# Reading a minibinder's interface with a CarD family regulator

The target is a CarD family transcriptional regulator from Coriobacteriales, possibly a single domain of it. Its binding site combines an exposed strand with neighboring loops and helices.

Target sequence: MYSVGDFIVHPGQGVCRVEAIDTSDTPTYHLMPTHGRNPMLIKYPVASEDNLRPVVSAEEANGLINNICEMELDPFTDRSAVLEEKHFKKAIRHGSCKDVVRIAKTFRSRIQDAQSSHKKAPVIYERIYKEAQERSLSELSCALDESPDQITARFQAALS

The starting minibinder, 64 residues long: EPAEALIIIYDYDDDTPNIFPANAHSEESRKALISLIRRLEGNLDSRASRSLYEQAKALLAKMQ

Predicted complex (target, then binder):
């Protein structure tokens, strides 16, 4: 069971803070997304908390950034681009921070490979990359209390 | 305490969340609905996201 002040990841809503736990009826988390400009309150049943996961620790977050060069790419492919995108979007929604960082690295690499072959990368690769990048930067920013730009710069330095 | 712009309530099943504006007459709720709709347009591959999308559009239409 999570505590008030915890940061968690909801598959559809991303990084949220536990603002309160209402036990007056069915036990319910009050979650507030850390992203976006508009205040949003999510009421989420405690009984369904298995669909939530904690935000990655600062130790693990630093490890992911520092060891990004050694991270193996995700080998999944599908002949159908539509099914491939569906697979990776689901994986971004439900995966660990490491899984999402791997997807971002994988699709950055695929985009770079197309460019080095003088081809335009498929729009689908750019969409998957953008979504994985936004999701992972949001979580890492929360875990490390650093801006998304600072996290991006650290990844770029580690890859160079 | 400042009022939230939107309230999203998940039930036990998790597949059919319900969305409510915190204040049906507030510009903050209207802006929040527009922002949510735009976010969901890229991510309609789950039953929950499709449900939220349709509800948000219906709420926005009523806030005339």
């Amino acid at each position: 069971m999570y505590s008030v002040g915890d940061f968690i990841v909801h598959p559809g809503q991303g990084v949220c803070r536990v603002e309160a736990i209402d036990t007056s009826d069915t036990p319910t988390y009050h979650l507030m997304p850390t992203h976006g400009r508009n205040p949003m309150l999510i009421k989420y049943p405690v009984a369904s908390e298995d669909n939530l996961r904690p935000v990655v620790s600062a130790e693990e977050a630093n490890g992911l950034i520092n060891n990004i060069c050694e991270m193996e790419l995700d080998p999944f492919t599908d002949r159908s681009a539509v099914l491939e995108e569906k697979h990776f979007k689901k994986a971004i929604r439900h995966g660990s921070c490491k899984d999402v960082v791997r997807i971002a690295k994988t699709f950055r690499s695929r985009i770079q490979d197309a460019q080095s072959s003088h081809k335009k990368a498929p729009v689908i690769y750019e969409r998957i990359y953008k979504e994985a990048q936004e999701r992972s930067l949001s979580e890492l920013s929360c875990a490390l209390d650093e801006s998304p730009d600072q996290i991006t710069a650290r990844f770029q330095a580690a890859l160079s | 305490e400042p009022a939230e712009a939107l309230i999203i309530i998940y039930d036990y099943d998790d597949d059919t969340p319900n969305i409510f504006p915190a204040n049906a007459h507030s510009e903050e709720s209207r802006k929040a609905l527009i922002s949510l709709i735009r976010r969901l347009e890229g991510n309609l591959d789950s039953r929950a996201s499709r449900s939220l999308y349709e509800q948000a559009k219906a709420l926005l239409a009523k806030m005339q």

All the complexes here are models, and the binding outcomes are predictions drawn from them, not measurements. Each variant is made from, and compared with, the parent, meaning the best design so far.

## The binder's strand and its surroundings

The first variant changes binder asparagine 43 to glutamate and leucine 52 to isoleucine. Asn43, in a loop, grazes target Lys89 and Glu131, while Leu52, in the second helix, grazes target Gln13. This variant is thought to leave the binder far less able to bind. No reliable pose emerges. Repulsion between the new glutamate and target Glu131 is plausible, but either mutation could be responsible.

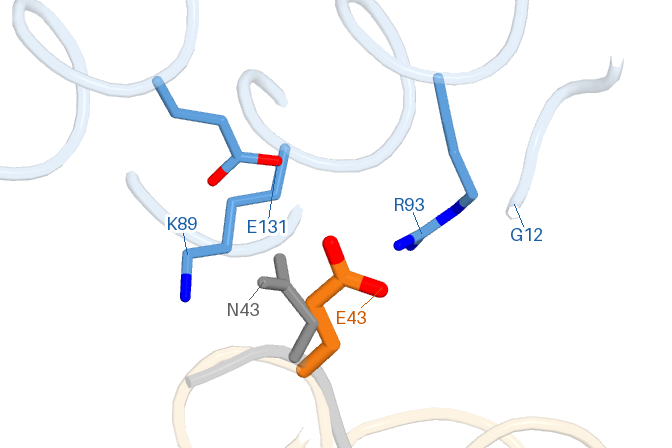
Asparagine 43 (gray) to glutamate (orange), overlaid on the parent's pose near target Lys89, Arg93 and Glu131 (blue). Each close-up shows one of several predicted models, with close polar atoms joined by dashes; only those that persist from model to model count as bonds in the text.

Next, binder tyrosine 12 goes to isoleucine and alanine 32 to tyrosine. Loop residue Tyr12 rests against target Ala47 and hydrogen-bonds through its backbone to Ser48; Ala32, in the first helix, meets target Asn38. Carrying both mutations, the modeled complex appears far less stable than the parent's. Its geometry is uncertain, so contacts cannot explain the loss.

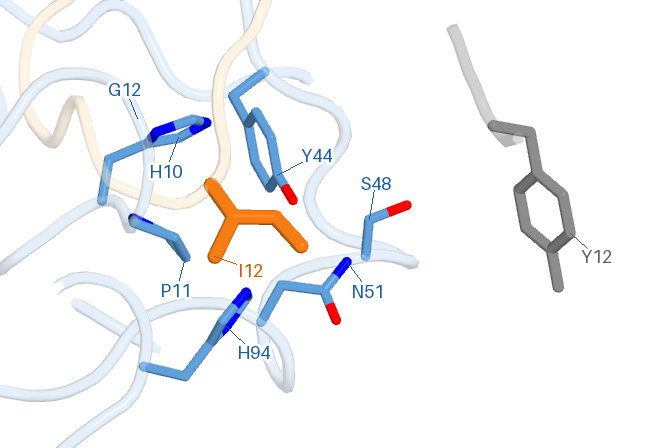
Tyrosine 12 to isoleucine, overlaid on the parent's pose near target Tyr44, Ser48 and Asn51.

Binder tyrosine 12 to isoleucine now accompanies tyrosine 10 to threonine. Strand residue Tyr10 lies against target His10, Ile42 and Tyr44, hydrogen-bonds to Gln13 and pairs backbones with Lys43. With these mutations, the complex is expected to be far less stable. The binder cannot be placed reliably, perhaps because threonine is too short to cover the surface beneath the ring.

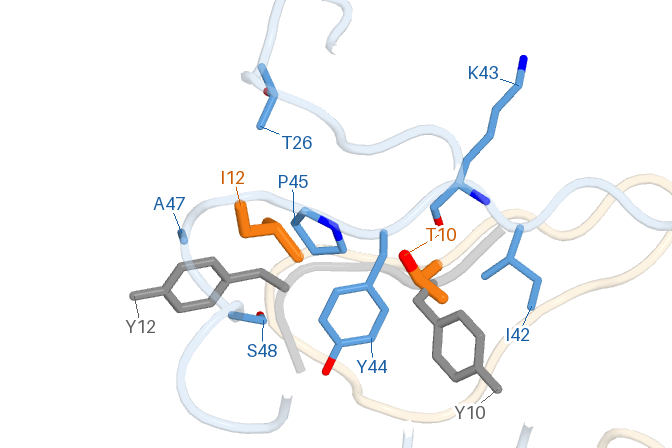
Tyrosine 10 to threonine and tyrosine 12 to isoleucine, overlaid on the parent's pose near target Ile42, Tyr44 and Ala47.

Binder arginine 39 to leucine alters a first-helix residue that hydrogen-bonds to target Gln13 and the backbone of Gly12. In this variant, the predicted interaction is greatly weakened, and no dependable pose remains. Leucine's side chain cannot donate hydrogen bonds, which suggests that this spot needs arginine's polar tip and reach.

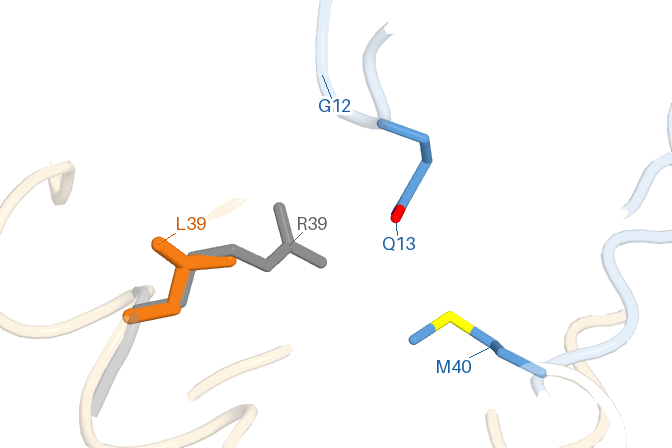
Arginine 39 to leucine, overlaid on the parent's pose near target Gly12, Gln13 and Met40.

Two binder loops change together: aspartate 14 to arginine and aspartate 45 to glutamate. Asp14 leans on target Tyr44, and Asp45 forms a salt bridge with target Arg93. Predicted binding is far worse than the parent's, with no clear bound arrangement. Arginine adds bulk and reverses a charge, while glutamate extends one farther out; either might spoil the fit.

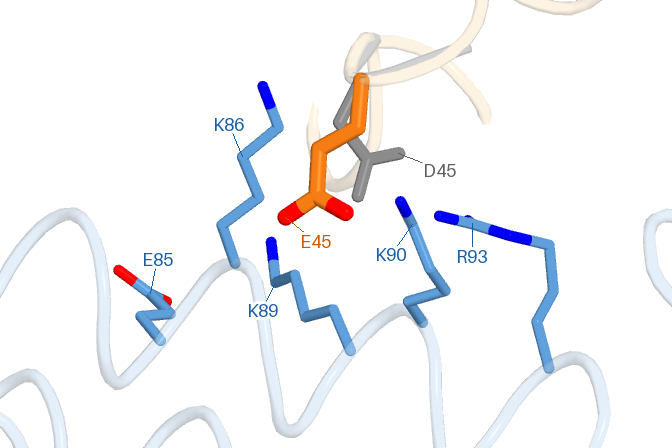
Aspartate 45 to glutamate, overlaid on the parent's pose near target Lys86, Lys89 and Arg93.

Binder alanine 5 to leucine comes with aspartate 45 to asparagine, again at the salt bridge. Loop residue Ala5 touches target Pro39, and their backbones hydrogen-bond. For this variant, the computed strength of binding shrinks sharply, and the pose is unresolved. Neutral asparagine cannot form a salt bridge, though crowding by leucine could also be the cause.

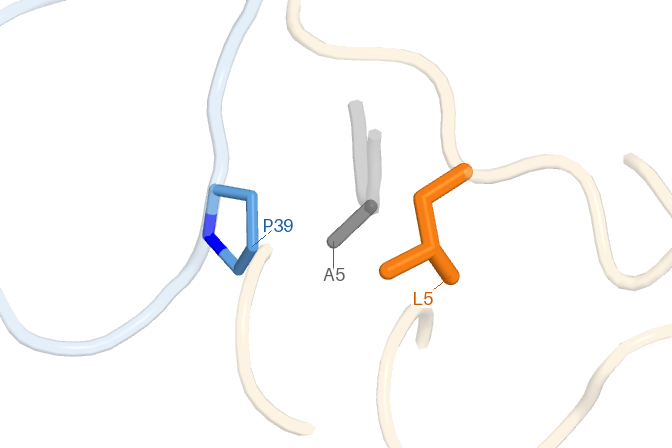
Alanine 5 to leucine, overlaid on the parent's pose beside target Pro39.

Another variant takes binder isoleucine 8 to glutamate and aspartate 14, beside target Tyr44, to threonine. Strand residue Ile8 covers target Met40 and pairs backbones with Leu41 and Lys43. The mutations are predicted to leave the binder much less able to bind. No trustworthy pose results. Placing a charge against nonpolar methionine is probably costly, but threonine's share is unknown.

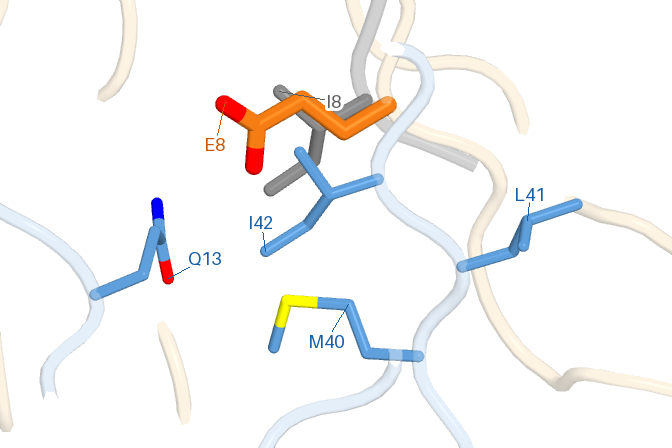
Isoleucine 8 to glutamate, overlaid on the parent's pose near target Gln13, Met40 and Ile42.

## The two ends of the paired strands

Still in the starting design, binder glutamate 4 goes to proline and serine 35 to aspartate. Glu4, just before the strand, contacts target Leu41; Ser35, in the first helix, brushes target Asn38. Carrying these mutations, the modeled complex appears more stable, and this variant becomes the parent.

Binder Pro4 keeps the leucine contact and Asp35 hydrogen-bonds to target Asn38, although binder Arg39 loses its bond to target Gly12. Proline's rigidity, the new hydrogen bond or both may account for the gain.

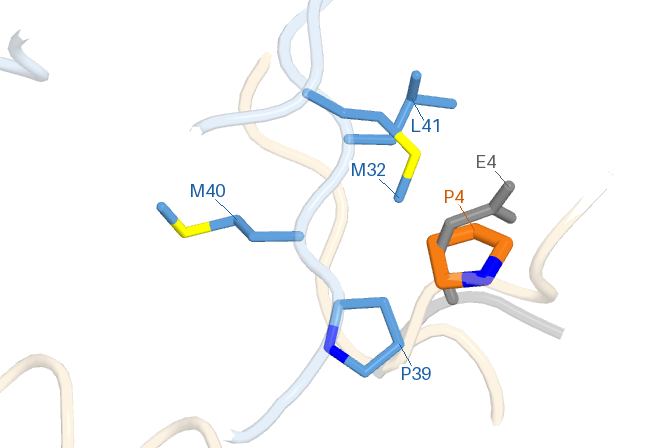
Glutamate 4 to proline, with target Pro39, Met40 and Leu41.

Binder proline 4 to isoleucine is then paired with isoleucine 7 to tryptophan. Both old residues touch target Leu41, and strand residue Ile7 also meets target Lys43. Assuming the binder acquires both, the complex is predicted to be far less stable. The new residues keep those contacts, yet binder Gly42 loses its backbone hydrogen bond to target Lys89. Added bulk may shift the whole binder.

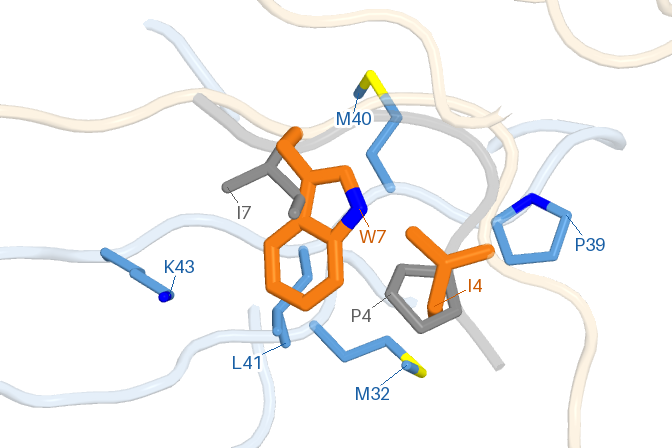
Proline 4 to isoleucine and isoleucine 7 to tryptophan, with target Met40, Leu41 and Lys43.

Beyond the strand, binder aspartate 14 to glycine removes a side chain that now hydrogen-bonds to target Tyr44. In this variant, the predicted interaction is strengthened, and the mutation is carried forward. The backbone of Gly14 bonds to target Tyr44 and Ser48, and that of binder Asp13 gains a bond to the same serine. Glycine adopts backbone angles that other residues disfavor, which probably lets the loop settle against the target.

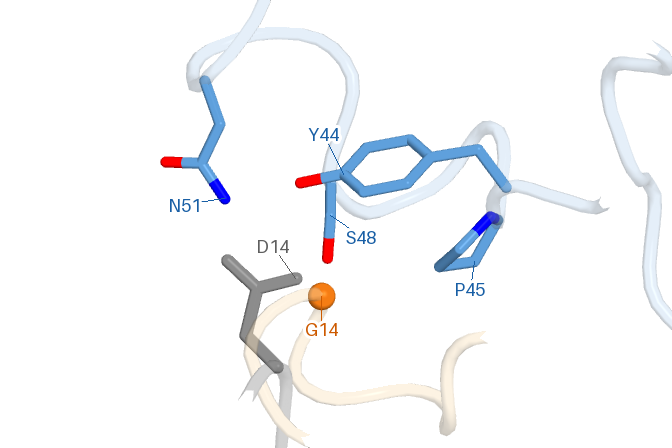
Aspartate 14 to glycine, with target Tyr44, Pro45 and Ser48.

## Around the binder's helices

The next mutations are binder serine 46 to aspartate and serine 49 to isoleucine. Loop residue Ser46 only skims target Arg93, and Ser49, in the second helix, has no lasting target contact. Predicted binding is better than the parent's, so both are kept.

Binder Asp46 lightly touches target Arg93 and His94, binder Ile49 rests on target Gly12, and binder Asn43 gains hydrogen bonds to target Arg93 and Glu131. An acid near arginine and a nonpolar cover over glycine may both help, but their effects cannot be separated.

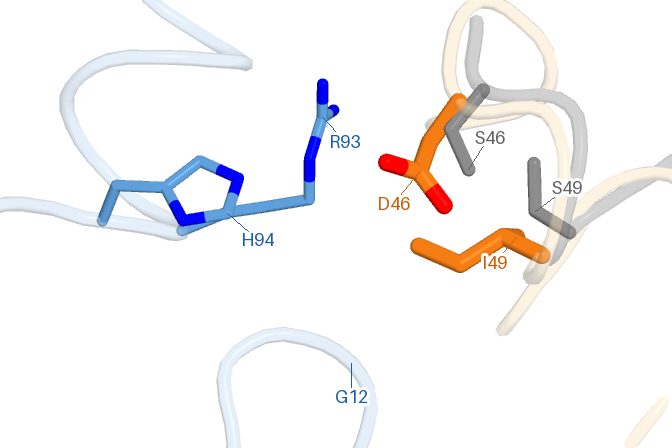
Serine 46 to aspartate and serine 49 to isoleucine, with target Gly12, Arg93 and His94.

Binder proline 4 to tyrosine joins isoleucine 49 to histidine. Pro4 now lies against target Met40 and Leu41, and Ile49 against target Gly12. Here the computed strength of binding falls steeply. Tyr4 finds no steady partner, and His49 just reaches target Gln13. Binder Ala32, Asn43 and Asp45 lose their respective interactions with target Asn38, Glu131 and Arg93, suggesting that the binder sits differently without its nonpolar supports.

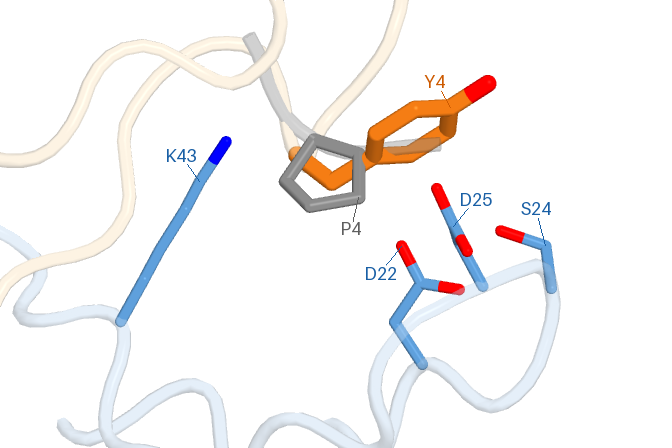
Proline 4 to tyrosine, with the parent overlaid on the variant's pose near target Asp22, Asp25 and Lys43.

In the binder's first helix, alanine 32 goes to tyrosine and arginine 39 to histidine. Ala32 touches target Asn38, and Arg39 hydrogen-bonds to target Gln13. This variant is expected to be far less able to bind. Tyr32 spreads over target Arg37, Asn38 and Pro39, but His39 holds no contact and binder Tyr12 leaves target Ala47. Losing arginine is a likely cause, given the leucine result, though Tyr32 may contribute.

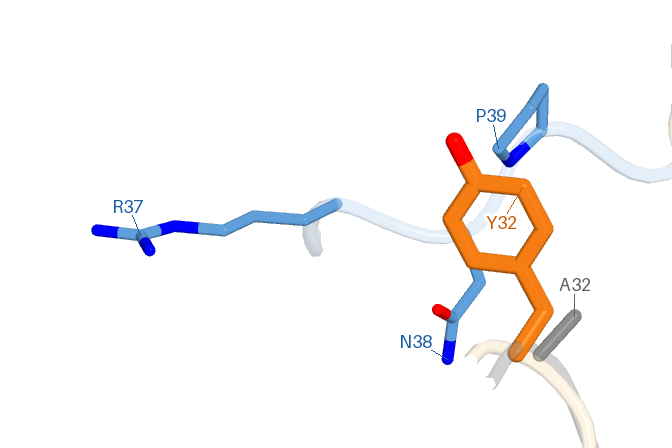
Alanine 32 to tyrosine, with target Arg37, Asn38 and Pro39.

## The tyrosines of the strand and its loop

Binder tyrosine 10 to threonine returns on its own. In this parent, Tyr10 nestles against target Ile42 and Tyr44 and pairs backbones with Lys43. Carrying threonine, the modeled complex appears far less stable, and no convincing pose is found. Threonine generally suits strands, so the missing ring is the likelier explanation.

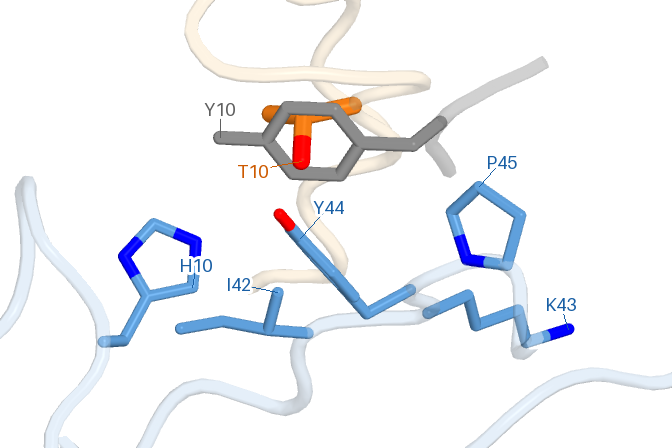
Tyrosine 10 to threonine, with target His10, Ile42 and Tyr44.

Binder tyrosine 12 to glutamate comes with lysine 31 to aspartate. Tyr12 touches target Thr26 and Ala47 and bonds through its backbone to Ser48; Lys31, in the first helix, grazes target Asn38. With both mutations, the complex is expected to be about as stable as before, and the parent stays. Glu12 loses the ring's contacts but keeps the backbone bond, which may matter more. Asp31 remains peripheral.

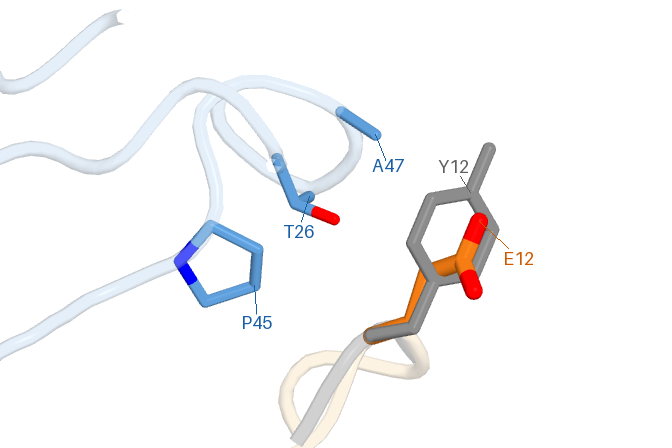
Tyrosine 12 to glutamate in the double variant, with target Thr26, Pro45 and Ala47.

Binder tyrosine 12 to glutamate is also made alone, replacing the same ring beside target Thr26 and Ala47. In this variant, the predicted interaction is roughly preserved, and the parent is again retained. Glu12 touches target Thr26 and keeps the backbone bond to Ser48, while binder Ile7 loses contact with target Lys43. The ring at position 12 therefore seems dispensable.

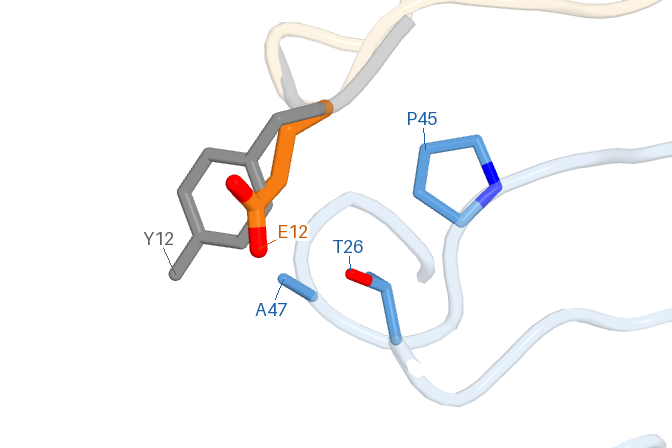
Tyrosine 12 to glutamate alone, with target Thr26, Pro45 and Ala47.

## The interface as a whole

The best design carries glutamate 4 to proline, aspartate 14 to glycine, serine 35 to aspartate, serine 46 to aspartate and serine 49 to isoleucine. It is predicted to bind far better than the starting design, and its interface is modeled with confidence.

Final sequence: EPAPALIIIYDYDGDTPNIFPANAHSEESRKALIDLIRRLEGNLDDRAIRSLYEQAKALLAKMQ

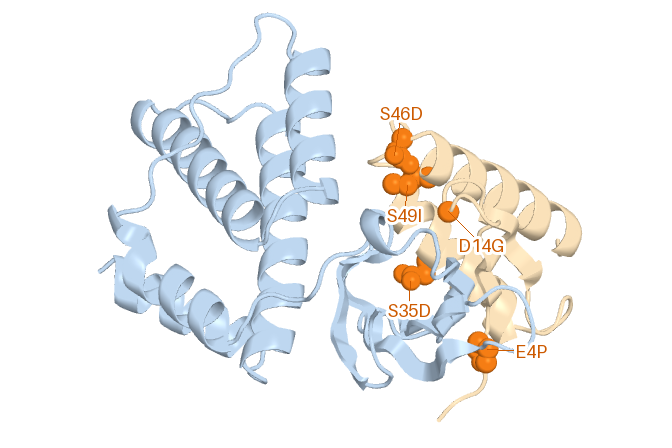
The final complex, with the target pale blue, the binder pale orange and side chains that differ from the start as orange spheres.

The predictions favor a binder whose residues 5 to 10 pair backbones with target Pro39, Leu41 and Lys43. Along that stretch they favor nonpolar side chains against target Met40 and Lys43, and an aromatic ring at binder position 10. In the following loop, backbone hydrogen bonds seem to matter most: glycine is preferred at 14, while 12 accepts tyrosine or glutamate.

Elsewhere, they favor binder Arg39 reaching target Gln13, and binder Asn43 and Asp45 engaging target Arg93. Binder Pro4 with Asp35, and Asp46 with Ile49, are supported only as pairs.

The clearest changes to avoid in the binder are threonine at 10 and leucine at 39. Less certainly, because the evidence comes from double mutations, the predictions also disfavor a charge at 8, isoleucine at 12, bulkier residues at 4, 5, 7 or 32, and replacement of Asn43, Asp45 or Ile49.